A valine presents its small, water-repelling side chain amid a largely polar helical surface on our target, Ras homolog family member Ga from Serrasalmidae.

The target's sequence is: IIKICSVKCVVAGDKAVGKTELLNNTNEKITVGSKSIKLVLRETIGQNQDDRSRPVAYGGTNVFILCFSISNRRSFDNIKVMWYPEVSQHSPEVPFLLVGTKKDLRRDLKKQNLTPVTKKQGKALAKEIKAVKYLECSTVEGGEGVKEVFEEAVRAYLNSSKSSKSFCALL

The starting design, a 71-residue minibinder with two helices, is: NELEADRREYRLLIRLLVRAFKRYLRIIRRIRRRGGGNGELERRVNELFRRIHRAFRRRMQRALERIDAQQ

All structures and binding effects described here are computed predictions, not measurements.

That valine is target Val81. At the start, binder Ile14, Leu17 and Met60 surround it, and binder Phe21 lies against target Tyr84 and Pro85. Polar links border this patch. Each variant is made from the best design so far, the working design, and compared with it.

What happens with the binder swaps Tyr10→His/Arg54→Tyr/Arg57→Thr? Result: the variant is predicted to bind far more weakly. On the first helix, position 10 loses its hydrogen bond and packing with target Asp77. On the second, position 54 loses a salt bridge to target Asp50, and position 57 lets go of target Asn78 and Met82. With three losses together, no one swap can take the blame.

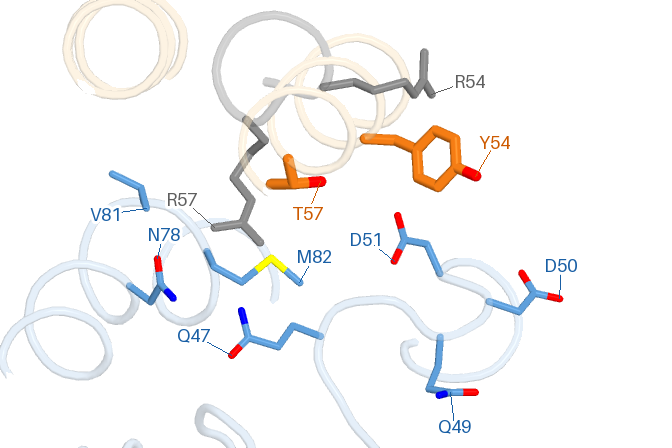
Arg57→Thr and Arg54→Tyr near target Asp50, Asn78 and Met82, with old side chains gray, new ones orange and target residues blue. Here and below, any dashes link polar atoms that lie close in one sampled model; a bond that most other predictions lack is treated as absent in the text.

How does Asp68→Trp, near the end of the second helix, fare? Result: it is predicted to be strongly deleterious. Binder Asp68 forms a salt bridge with target Arg74, which a bulky, uncharged ring cannot keep. The variant has no reliable modelled placement, so the lost bridge is only a likely cause.

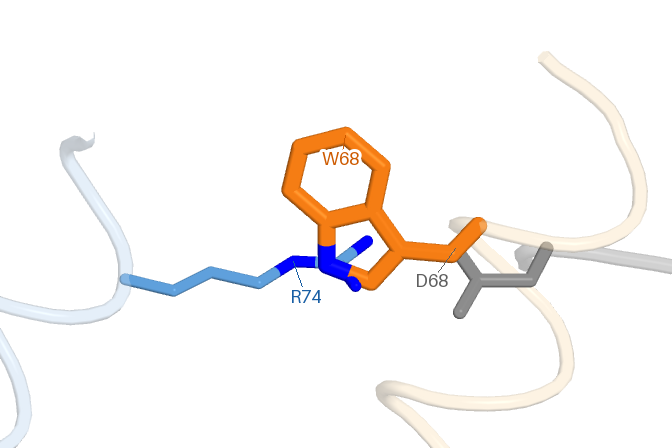
Asp68→Trp, overlaid on the earlier design's pose, beside target Arg74.

What about reversing a binder charge with Arg54→Asp? Result: weaker binding is predicted. The salt bridge to target Asp50 disappears, and the new aspartate only grazes target Gln49. A short acid probably makes a poor neighbour for another acid.

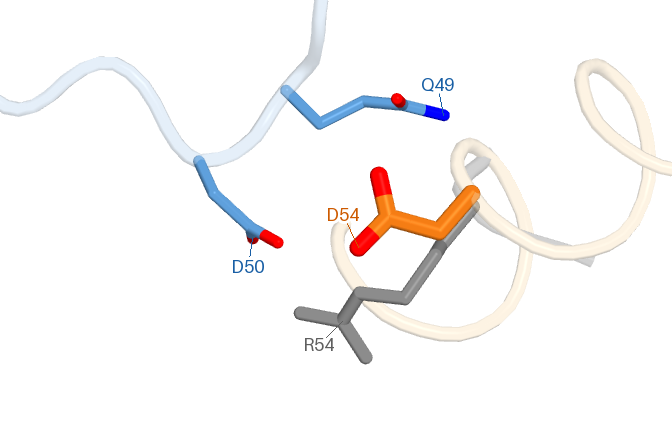
Arg54→Asp with target Gln49 and Asp50.

What does Arg50→Ser do on the second helix? Result: it is predicted to be neutral and is not kept. Arginine hardly reaches target Gln89, whereas serine hydrogen-bonds to it. Binder Phe49 gains packing with target Pro85, and binder Arg58 a salt bridge to target Asp50. However, binder Arg54 approaches the like charge of target Arg52, so gains and costs may cancel.

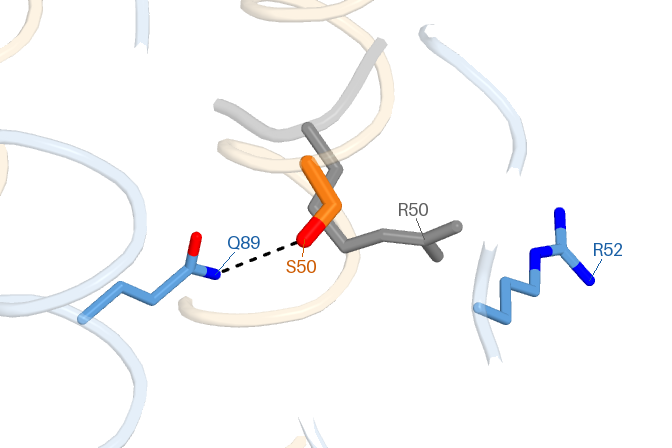
Arg50→Ser with target Arg52 and Gln89.

Where does Arg34→Ser/Gly39→Glu/Phe49→Met lead? Result: the variant is predicted to bind more weakly. Binder positions 34 and 39 have no lasting target contact before or after, and either residue at 49 only brushes target Gln89. The first helix even gains some packing, so the contacts do not explain the decline.

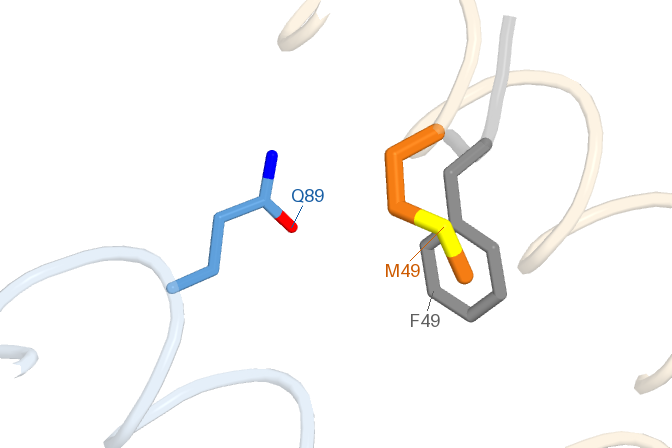
Phe49→Met beside target Gln89.

What follows from shortening an acid on the second helix, Glu65→Asp? Result: the swap is predicted to be beneficial, and it enters the working design. Neither side chain holds a steady contact with the target, which leaves the gain unexplained.

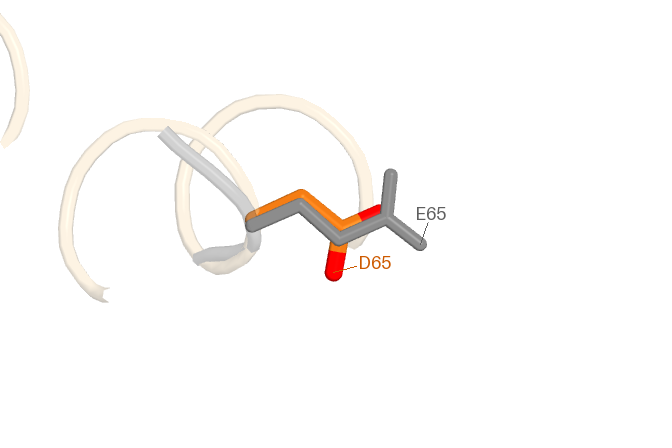
Glu65→Asp, with no target residue near enough to draw.

How about Glu9→Leu/Leu17→Phe/Asn38→Ala? Result: much weaker binding is predicted. Of the original binder residues, only Leu17 on the first helix touches the target steadily, at Val81, while Glu9 on the same helix and the loop residue Asn38 do not. The variant cannot be placed with confidence, and the three effects cannot be separated.

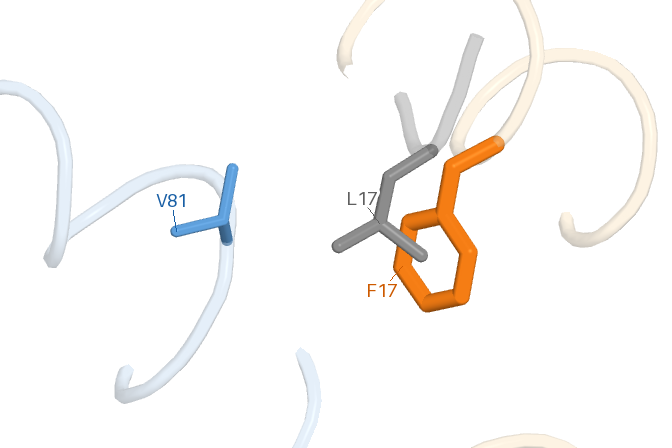
Leu17→Phe, overlaid on the earlier design's pose, beside target Val81.

What if Arg57→Gly removes a side chain? Result: this is predicted to be deleterious. In the working design, the arginine hydrogen-bonds to the backbone of target Gln47 and rests against target Gln49 and Met82. Glycine scarcely meets Gln49, and new contacts from binder His53 and Arg54 apparently fail to compensate. Glycine may also loosen the helix.

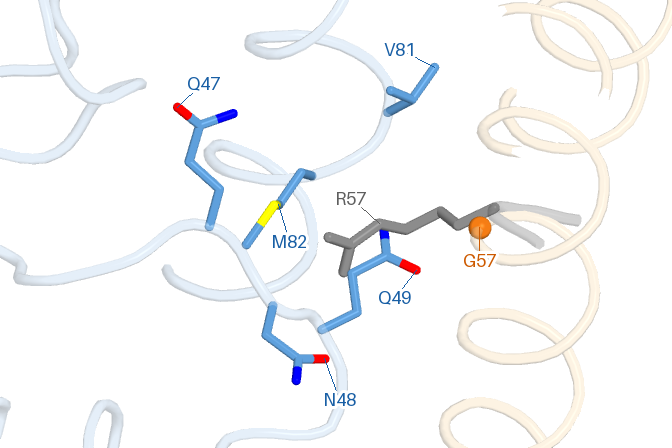
Arg57→Gly with target Gln47, Gln49 and Met82.

And Asn46→His/Arg50→Leu/Arg57→Lys, all on the second helix? Result: the combination is predicted to be strongly deleterious. Beforehand, binder Asn46 makes a backbone hydrogen bond with target Gln89, and binder Arg50 skims target Gln89 and His90. Lysine keeps the charge at 57 but lacks arginine's broad hydrogen-bonding tip. That could matter, though no dependable pose emerges to show it.

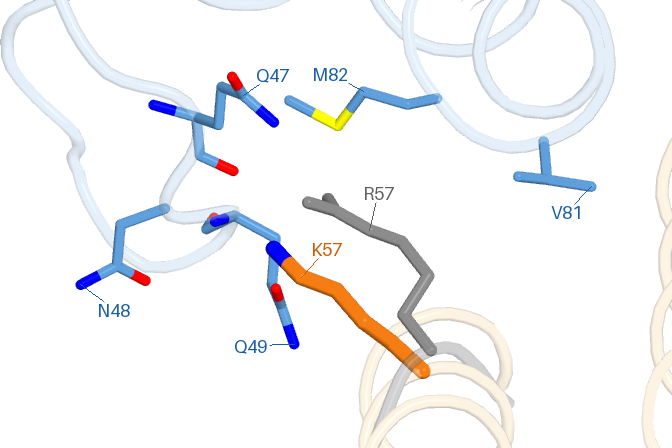
Arg57→Lys, overlaid on the earlier design's pose, near target Gln47, Gln49 and Met82.

What comes of Tyr10→Arg on the first helix? Result: the variant is predicted to bind far more weakly. Tyrosine's hydrogen bond and packing with target Asp77 give way to a salt bridge with the same aspartate, and some contacts appear elsewhere. Tyrosine's fit seems to be worth more than a charge pair, perhaps because water competes for exposed charges.

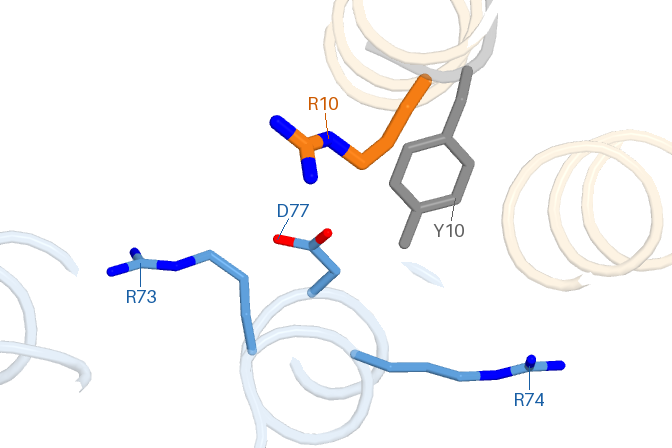
Tyr10→Arg with target Arg73, Arg74 and Asp77.

What do three tyrosines, Val18→Tyr/Arg54→Tyr/Arg58→Tyr, bring? Result: predicted binding is about unchanged, and the working design stays. Binder Tyr18 keeps valine's contact with target Lys80 and adds target Tyr84 and Glu128. Binder positions 54 and 58, however, give up their salt bridges to target Asp50. Added packing on one helix may offset lost attraction on the other.

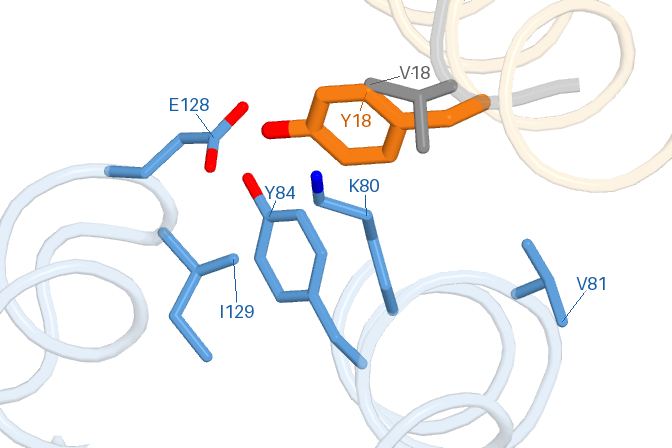
Val18→Tyr with target Lys80, Tyr84 and Glu128.

How does Leu17→Phe behave alone? Result: the variant is predicted to bind more tightly, and the swap is carried forward. The ring keeps the contact with target Val81 and extends to target Pro85, plausibly covering more nonpolar surface. The earlier setback involving this swap therefore seems due to its companions, or to the combination.

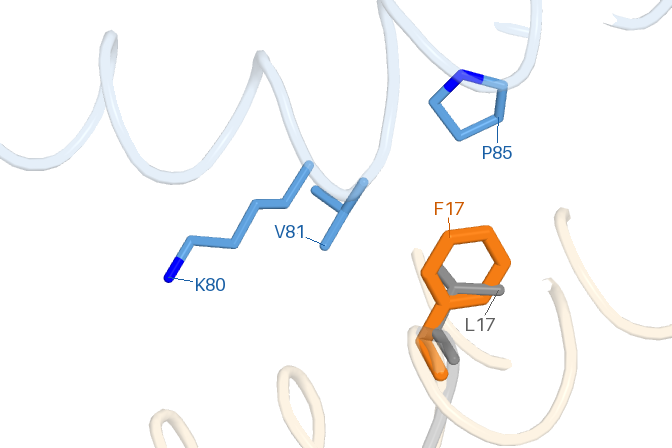
Leu17→Phe with target Lys80, Val81 and Pro85.

What is the effect of Lys22→Arg on the first helix? Result: the swap is predicted to be neutral, so lysine remains. Both residues form a salt bridge with target Glu128, suggesting that either positive group serves here.

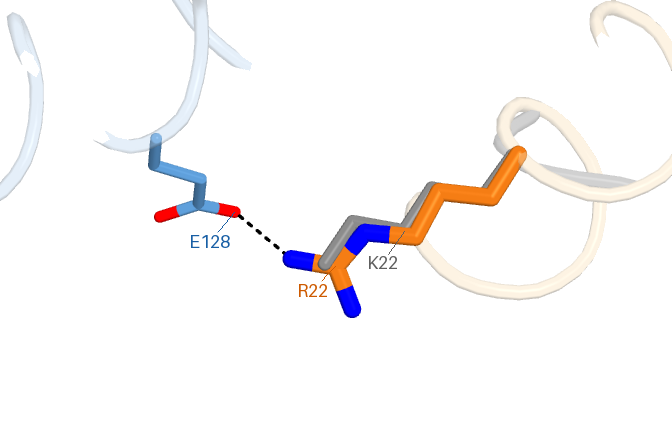
Lys22→Arg opposite target Glu128.

What about His53→Asn on the second helix? Result: binding is predicted to weaken. Histidine lies against target Gln49 and hydrogen-bonds to the backbone of target Val81. Asparagine holds neither, perhaps for lack of reach. Despite some gains elsewhere, binder Tyr10 also loses its hydrogen bond to target Asp77, and binder Arg57 its packing against target Met82.

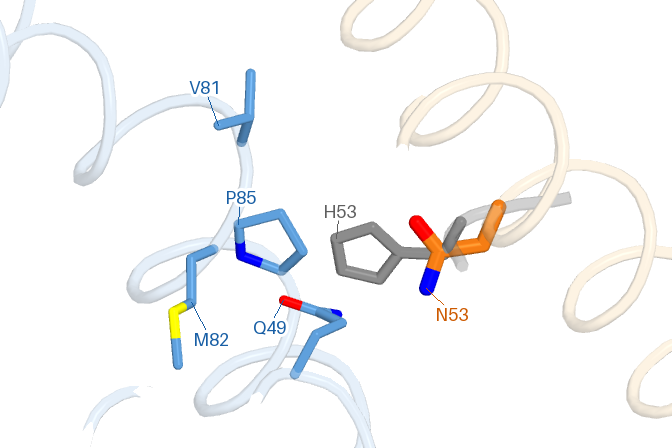
His53→Asn with target Gln49, Val81, Met82 and Pro85.

Where does Phe21→Asp/Arg54→Lys/Arg57→Glu take us? Result: the variant is predicted to bind far more weakly. In the working design, binder Phe21 rests against target Tyr84, Pro85 and Ser88, and binder Arg54 pairs with target Asp50. Binder Arg57 hydrogen-bonds to target Asn78 and lies along target Met82. Acids at 21 and 57 probably suit the nonpolar parts of this surface poorly, but the variant's placement is uncertain and no swap can be singled out.

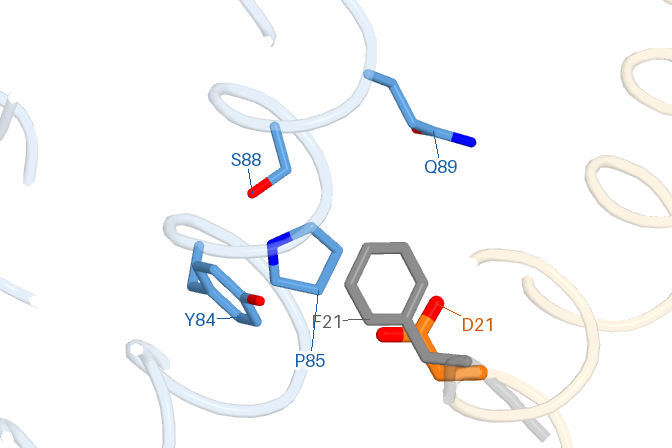
Phe21→Asp, overlaid on the earlier design's pose, near target Tyr84, Pro85, Ser88 and Gln89.

How does Ile28→Arg/Phe49→Met/Met60→Ile turn out? Result: it is predicted to be beneficial, and all three swaps are kept. Where isoleucine had no steady partner, binder Arg28 on the first helix hydrogen-bonds to the backbone of target Ser88, and nearby binder Arg32 gains a salt bridge to target Glu93. On the second helix, position 49 still only brushes target Gln89, and position 60 still sits on target Val81. The extended polar edge is a plausible cause, but no variant isolates it.

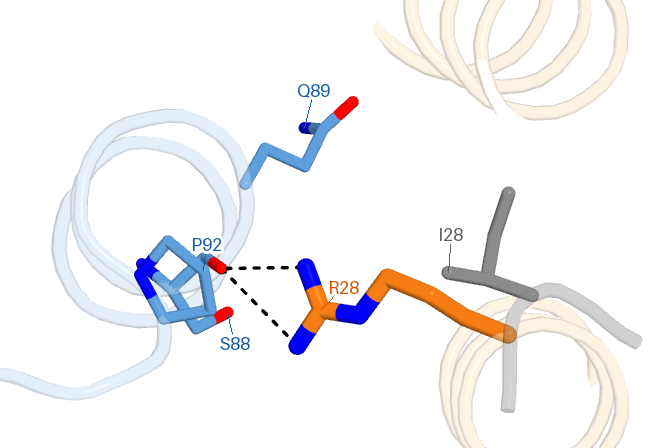
Ile28→Arg with target Ser88, Gln89 and Pro92.

This variant is the best overall. It carries Leu17→Phe/Ile28→Arg/Phe49→Met/Met60→Ile/Glu65→Asp, has a confidently modelled interface, and is predicted to bind far more tightly than the starting design.

Its sequence is: NELEADRREYRLLIRLFVRAFKRYLRIRRRIRRRGGGNGELERRVNELMRRIHRAFRRRIQRALDRIDAQQ

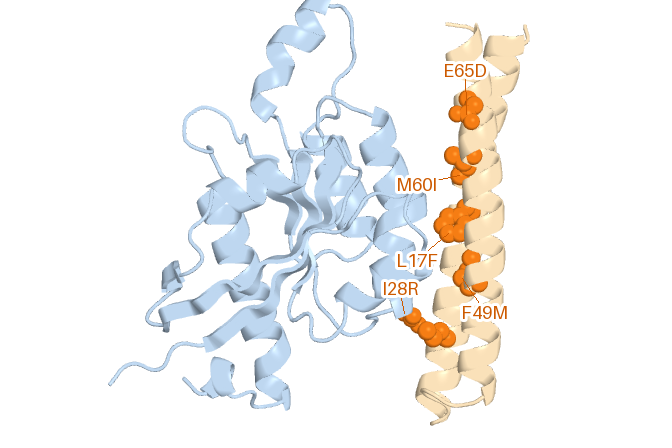
The whole final complex, with the target pale blue, the binder pale orange and the side chains that differ from the start as orange spheres.

What, then, does this target want from a binder? The predictions favor a nonpolar core over target Val81, Tyr84 and Pro85. Binder Ile14 and Ile60 flank the valine, a phenylalanine at 17 spans the valine and the proline, and another at 21 covers the proline and the tyrosine.

Around that core, they favor particular polar side chains on the binder: tyrosine at 10 for target Asp77, histidine at 53 for the backbone of target Val81, and arginine at 57 along target Met82. At the edges, they favor an acid at 68 facing target Arg74 and either lysine or arginine at 22 facing target Glu128. Arginines at 28 and 32 reach target Ser88 and Glu93, although their separate worth is untested. Aspartate at 65 is preferred for reasons the contacts do not reveal.

The predictions argue against replacing binder Tyr10 with arginine just to gain a salt bridge, shortening the side chains at 53 or 57, placing an acid at 54 near target Asp50, or putting a bulky ring at 68. An acid at 21 also looks risky, though it appears only alongside other swaps.